# Changes to a minibinder against a DUF7793 domain-containing protein

The target was a DUF7793 domain-containing protein from Alphaproteobacteria.

Target sequence: MKQAVVGDVTLVEEEPGIVTIDYGTAIATAELVQDVVERSQEEWGEERIAVLVKAKSATDLAKIGAVLSKHDLASFTIASAILTPGKLTQLIGNLFMQFQNSPFPQRQFVEVEEARAWLRDQVTNDQSESRVAN

Starting binder sequence: SEAQQRLIARLQRVAVRLAAEDIGKLQAMSLDEARAFMYGRYDGFYDTAYVETGGDEAAAKEVARQAMLEYHYQLLKLLDQ

Modelled complex:
Amino acid sequence: MKQAVVGDVTLVEEEPGIVTIDYGTAIATAELVQDVVERSQEEWGEERIAVLVKAKSATDLAKIGAVLSKHDLASFTIASAILTPGKLTQLIGNLFMQFQNSPFPQRQFVEVEEARAWLRDQVTNDQSESRVAN
Amino acid sequence: SEAQQRLIARLQRVAVRLAAEDIGKLQAMSLDEARAFMYGRYDGFYDTAYVETGGDEAAAKEVARQAMLEYHYQLLKLLDQ
């Protein structure tokens, strides 16, 4: 299965069609996110993938949003699940995303297996839609 | 419109202040209480925008949506510290 490294960030297709992006202890700055996004497009830009994001910390969400909007992520991204440290952060993050106009589904989770289950459902739904191309 | 954009900017400034005031309260609540509390903030922004847009429901919803994006963003920033 494909994998890549950007600095201390790992990008690993741990399940078919699901890429885990693990920032480890690195802070997800706009510059680092840009590098990760560019590498993701390089490796998976010709495919359809769901993404599981593990990050302990991020800075300047507005700049990160601008970076993400510059790239055509919707062309290859089915959905994104973001791991969050706690239930209040999850609640607030999901309410924030409810008011967003994202071009693909995004959700925050505390439990990794709930995130994976949700991503598997998103991949299955996308594959069903792709099979109707005839 | 310019009037709607000015209202959005004003309510976003209120949202920044409210997030700073609310973060400690939200951390002391149950999750169900916190959810209801934050829906109350949406209702407040909507009611203000409904009056100020002269009863334009679509405009009021959009103004409230923009204020809540700022409110939740500021809460997430505060929790990340």

All structures and binding outcomes here were computed by a predictive model, and none was measured experimentally.

## Variant 1: Y73R + L76P

Both changes fell in helix 3 of the starting binder, the initial reference. Binder Y73 had rested against target L61 and F96, and binder L76 against target L61, I92, G93 and F96. What the pair did to predicted binding was weaken it severely.

The variant could not be placed on the target with confidence. Proline lacks the backbone hydrogen that a helix relies on, and arginine brought charge to a hydrophobic patch. A disrupted helix seemed the likelier cause, although the changes were not separated.

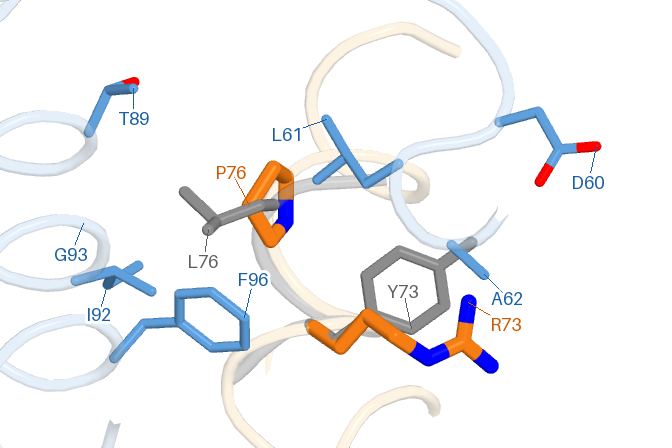
Y73R + L76P laid onto the earlier pose, with old side chains gray, new ones orange, and target residues including L61, I92 and F96 blue. Throughout, dashed lines are the polar contacts of just the one model drawn; a bond that most other predictions lack is treated as absent in the text.

## Variant 2: R65M + H72F

In helix 3, binder R65 had lain against target F99 and hydrogen-bonded to its backbone, while binder H72 had touched target I92, L95, F96 and F99. Relative to the reference, these changes did not appreciably alter the predicted association with the target.

F72 met the same partners as the histidine, and M65 stayed against target F99 without the hydrogen bond. Elsewhere, binder L31 lost target L88, and binder Y73 lost target F96. Nonpolar packing seemed able to stand in for the polar groups, but the changes were not kept.

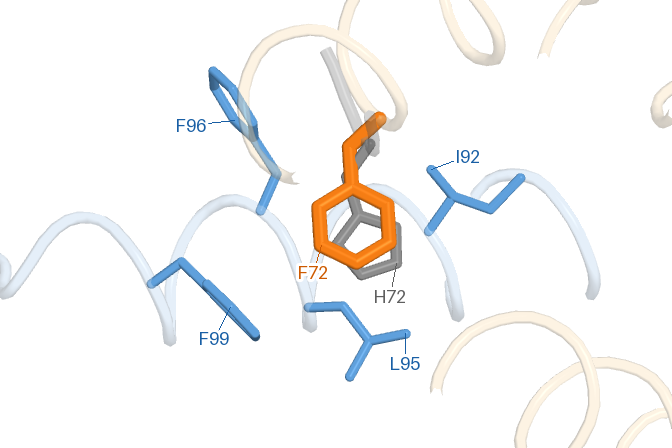
H72F beside target I92, L95, F96 and F99.

## Variant 3: L26D + A34W

Binder L26 in helix 1 had only grazed target L88, and binder A34 in helix 2 had grazed target L88 and L91. Predicted affinity after the changes stood far below that of the reference.

No reliable pose emerged. Tryptophan may have been too large for the space around the alanine, or aspartate may have been poorly accommodated where a leucine had sat. Either could have disturbed the binder's own fold as well as the interface.

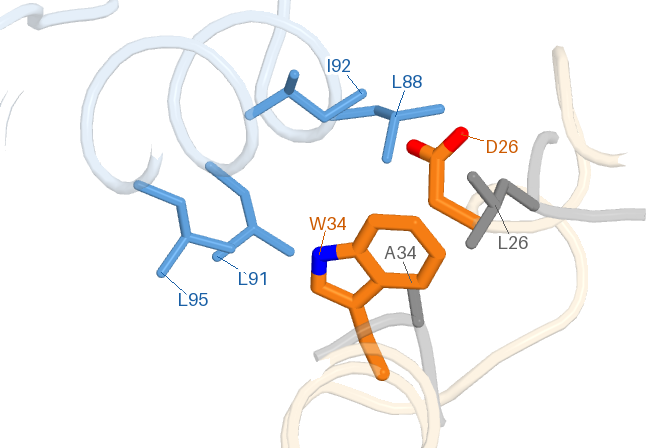
L26D + A34W laid onto the earlier pose, with target L88, L91, I92 and L95.

## Variant 4: L76H + L79F

Near the end of helix 3, binder L76 had contacted target L61, I92, G93 and F96, and binder L79 had contacted target L88 and T89. The predicted effect of replacing both was much weaker binding.

The modelled complex was too uncertain to read contacts from. A polar imidazole may have suited the hydrophobic surface at position 76 poorly, or the two new rings, about a helical turn apart, may have fitted badly together.

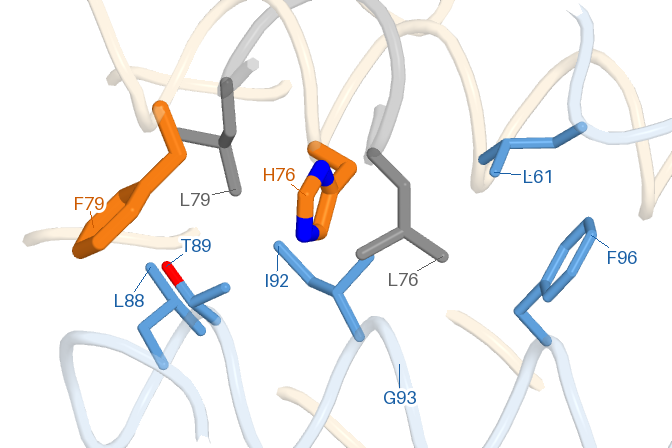
L76H + L79F with target L61, L88, T89, I92, G93 and F96.

## Variant 5: V16A + L69K

Binder V16 in helix 1 had made no consistent target contact, whereas binder L69 in helix 3 had nestled against target F96, F99 and Q100. Relative to the reference, the pair greatly weakened the predicted association.

The binder had no dependable placement. Lysine probably put a charge against the target's phenylalanines, where shedding water would be costly. A loss of internal packing from V16A could not be excluded.

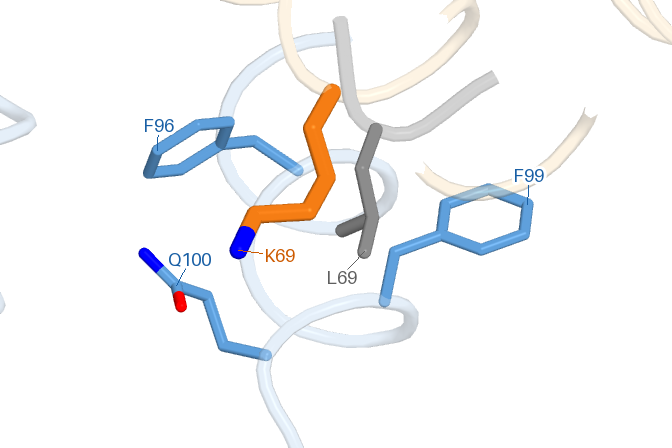
L69K with target F96, F99 and Q100.

## Variant 6: M68V + D80E

Binder M68 in helix 3 had touched target F99, and binder D80, at the end of that helix, had brushed the target loop of K56, S57 and A58. Computed affinity after the changes stood above that of the reference, and this variant became the new reference.

V68 still touched target F99, and E80 only skimmed target A58. Binder Y39 gained a hydrogen bond to target Q98, while binder Y73 and L76 lost their packing on target F96. The smaller valine may have let the helices settle differently, but neither change could be credited alone.

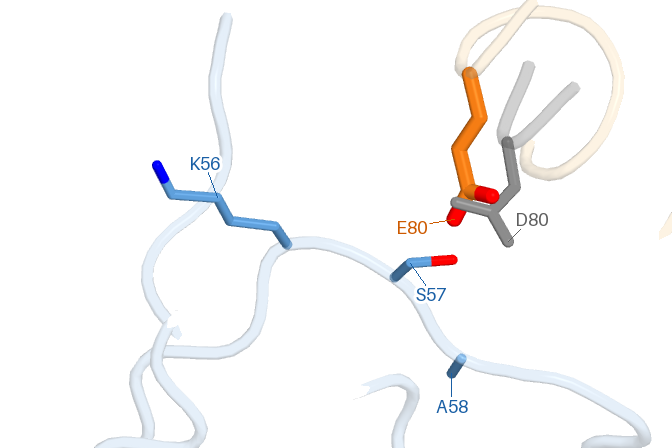
D80E beside target K56, S57 and A58.

## Variant 7: L18Q + H72L

Binder L18 in helix 1 had no lasting contact with the target, and binder H72 in helix 3 had sat among target I92, L95, F96 and F99. What the changes did to predicted binding was leave it about as it was, and they were not carried forward.

L72 kept target I92, L95 and F96 but lost F99, and Q18 stayed out of the interface. As with phenylalanine earlier, a nonpolar side chain appeared sufficient at position 72.

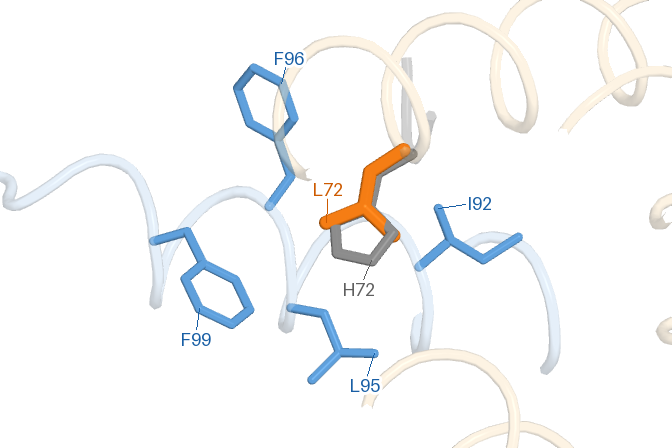
H72L among target I92, L95, F96 and F99.

## Variant 8: M38V + R65E

Binder M38 in helix 2 had spanned target L91, I92 and L95. Binder R65 in helix 3 had held target F99 through packing and a backbone hydrogen bond. Against the reference, the modelled association was far weaker.

V38 reached only target L95, and E65 touched target F99 without the hydrogen bond. The bond from binder Y39 to target Q98 also disappeared. Variant 2 had tolerated losing the arginine's bond, so the likelier causes were valine's short reach or an acidic group near target F99.

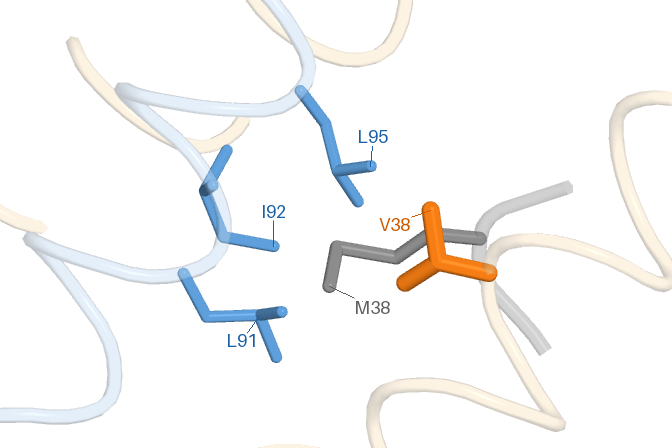
M38V with target L91, I92 and L95.

## Variant 9: A3E + Y39E

Binder A3 in helix 1 had no regular target partner. Binder Y39 in helix 2 had leaned on target L95 and F99 and hydrogen-bonded to target Q98. Predicted affinity after the changes stood roughly level with that of the reference, which was retained.

Neither glutamate engaged the target consistently. The tyrosine's contacts therefore seemed dispensable, which cast doubt on its hydrogen bond as the explanation for the gain in variant 6.

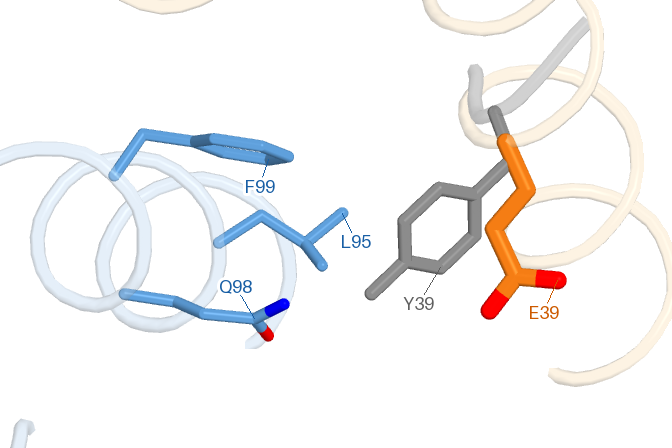
Y39E with target L95, Q98 and F99.

## Variant 10: L69M + L79F

Along helix 3, binder L69 had met target F96, F99 and Q100, and binder L79 had met target L88 and T89. The changes left computed binding essentially as it was and were not adopted.

M69 preserved the leucine's contacts, consistent with a need for hydrophobic character there. F79 added target I92, while binder L76 lost target G93. Because phenylalanine was tolerated here, L76H became the stronger suspect in variant 4.

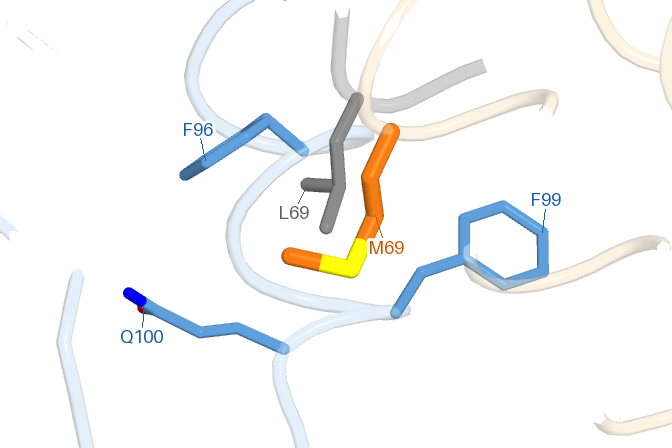
L69M with target F96, F99 and Q100.

## Variant 11: Y73G + L76Y

In helix 3 of the reference, binder Y73 had packed only against target L61, and binder L76 against target I92 and G93. Relative to that design, the pair strengthened the predicted association, and both changes joined M68V + D80E in the new reference.

Y76 covered target L61, T89, I92, G93 and Q108, and hydrogen-bonded to Q108 on a target strand. G73 made only glancing contact with target L61 and F96. Binder L79 gained target I92, and binder E80 now lay against target S57 and bonded to the backbone of target A58.

Tyrosine offered a broad ring for the hydrophobic surface and a hydroxyl reaching farther than histidine's polar atoms could. Removing the side chain at position 73 may have made room for it, though neither change was tested alone.

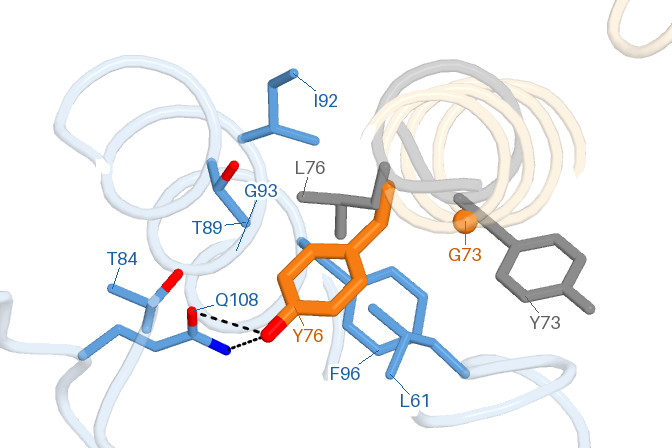
Y73G + L76Y with target L61, T84, T89, I92, G93, F96 and Q108.

## Variant 12: A34I + R65T

Binder A34 in helix 2 had scarcely reached target L88 and L91, and binder R65 in helix 3 had kept its packing and backbone bond with target F99. Expected affinity after the changes stood far below that of the reference.

I34 pressed against target L88 and L91, but binder L31 lost target L88, and binder R35 and M38 lost target L91. T65 touched target F99 without the bond, while binder H72 gained one to the backbone of target F96. Bulk at position 34 may have wedged helix 2 away, in keeping with variant 3. Threonine, short and less suited to helices, may also have contributed.

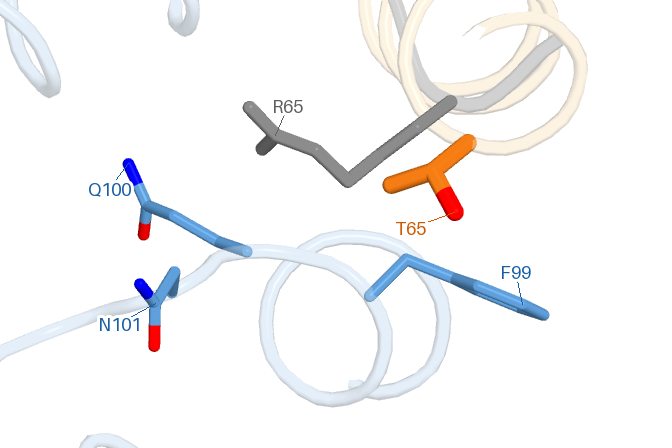
R65T with target F99, Q100 and N101.

## Variant 13: Q27K + Y39I

Binder Q27 in helix 1 had lightly touched target L88. Binder Y39 in helix 2 had contacted target L95 and F99 and bonded to target Q98. What the pair did to modelled binding was leave it much the same, so the reference stood.

K27 remained at the fringe of target L88, and I39 had no persistent contact. The tyrosine again appeared to contribute less than its contacts suggested.

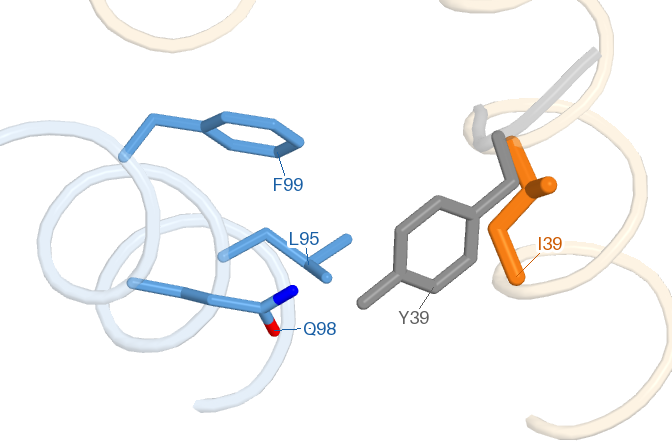
Y39I with target L95, Q98 and F99.

## Variant 14: Q5E + K61E

Neither binder Q5 in helix 1 nor binder K61 in helix 3 had made stable contact with the target. Relative to the reference, the changes did not noticeably alter the predicted association and were set aside.

Both glutamates also stayed off the interface, which probably explained why the added negative charge mattered little.

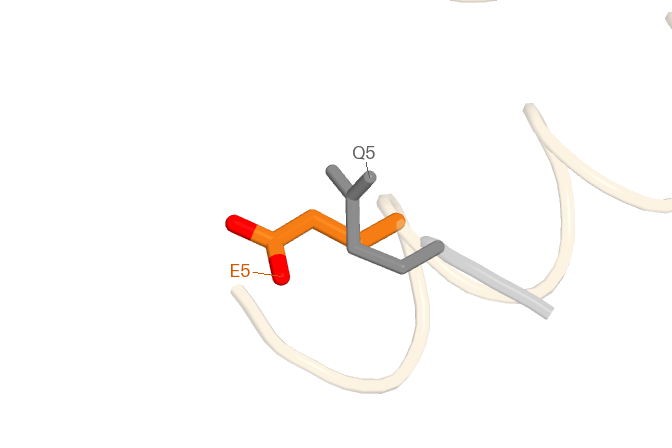
Q5E, with no target residue near enough to be drawn.

## Variant 15: L18Q + H72L

This pair was tried again on the newer reference, where binder H72 in helix 3 had touched target L95, F96 and F99, and binder L18 in helix 1 had no steady partner. Predicted affinity stood about level with that of the reference, which stayed in place.

L72 gained target I92 and gave up target F99, while Q18 remained uninvolved. The exchange of hydrophobic contacts seemed to be roughly even.

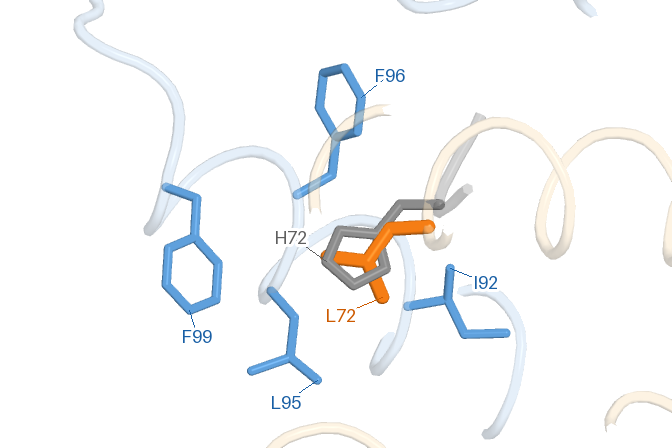
H72L beside target I92, L95, F96 and F99.

## Variant 16: V14E + H72L

Binder V14 in helix 1 had lain outside the interface, and binder H72 in helix 3 had rested on target L95, F96 and F99. The changes left predicted binding about where it was and were not kept.

This time L72 added target I92 while retaining F99 and the other partners, and E14 made no sustained contact. The wider packing brought no evident gain, which the contacts did not explain.

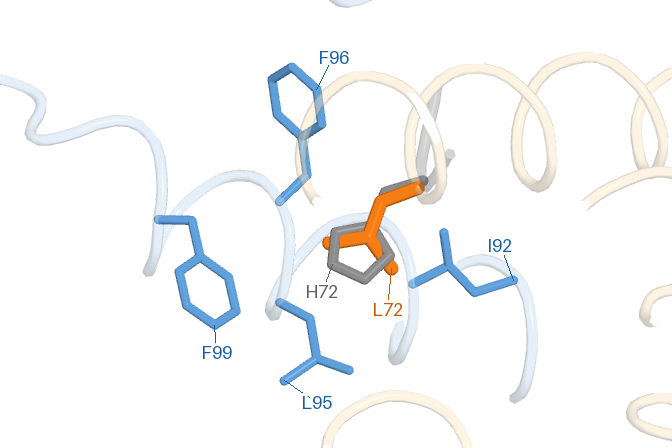
H72L with target I92, L95, F96 and F99.

## The final design and what the predictions favored

The best design was variant 11, carrying M68V + Y73G + L76Y + D80E. Its predicted binding was far stronger than that of the starting binder, and its interface was modelled with confidence.

Final binder sequence: SEAQQRLIARLQRVAVRLAAEDIGKLQAMSLDEARAFMYGRYDGFYDTAYVETGGDEAAAKEVARQAVLEYHGQLYKLLEQ

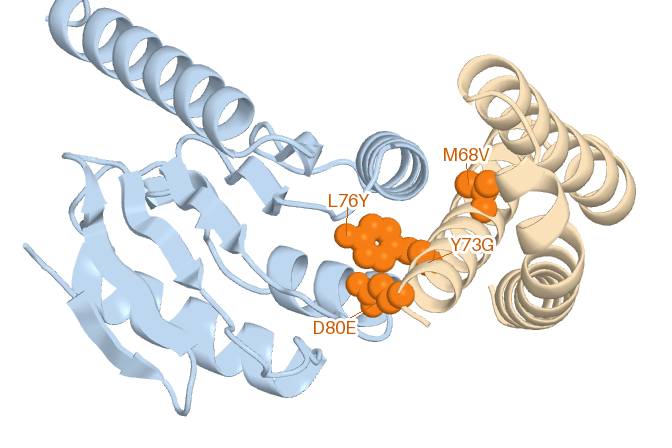
The whole final complex, with the target pale blue, the binder pale orange, and side chains that differ from the start as orange spheres.

The predictions favored a largely hydrophobic face on binder helices 2 and 3, laid against target L88, L91, I92, L95, F96 and F99. On helix 2, binder L31, R35, M38 and Y42 supplied packing, with an apparent preference for a long nonpolar side chain at 38 and a small one at 34. Binder Y39 was replaceable.

On helix 3, the predictions accepted arginine or methionine at 65, leucine or methionine at 69, histidine, phenylalanine or leucine at 72, and leucine or phenylalanine at 79. Binder L75 packed against target I92 and was never varied. The predicted gains came in pairs: valine at 68 with glutamate at 80, and glycine at 73 with a tyrosine at 76 that reached target Q108.

Since every change came with a partner, the features to avoid remained inferences. The predictions disfavored variants with proline or histidine at 76, lysine at 69, bulk at 34, a shortened side chain at 38, or glutamate or threonine at 65. Aspartate at 26 and arginine at 73 also appeared only in variants predicted to bind far more weakly.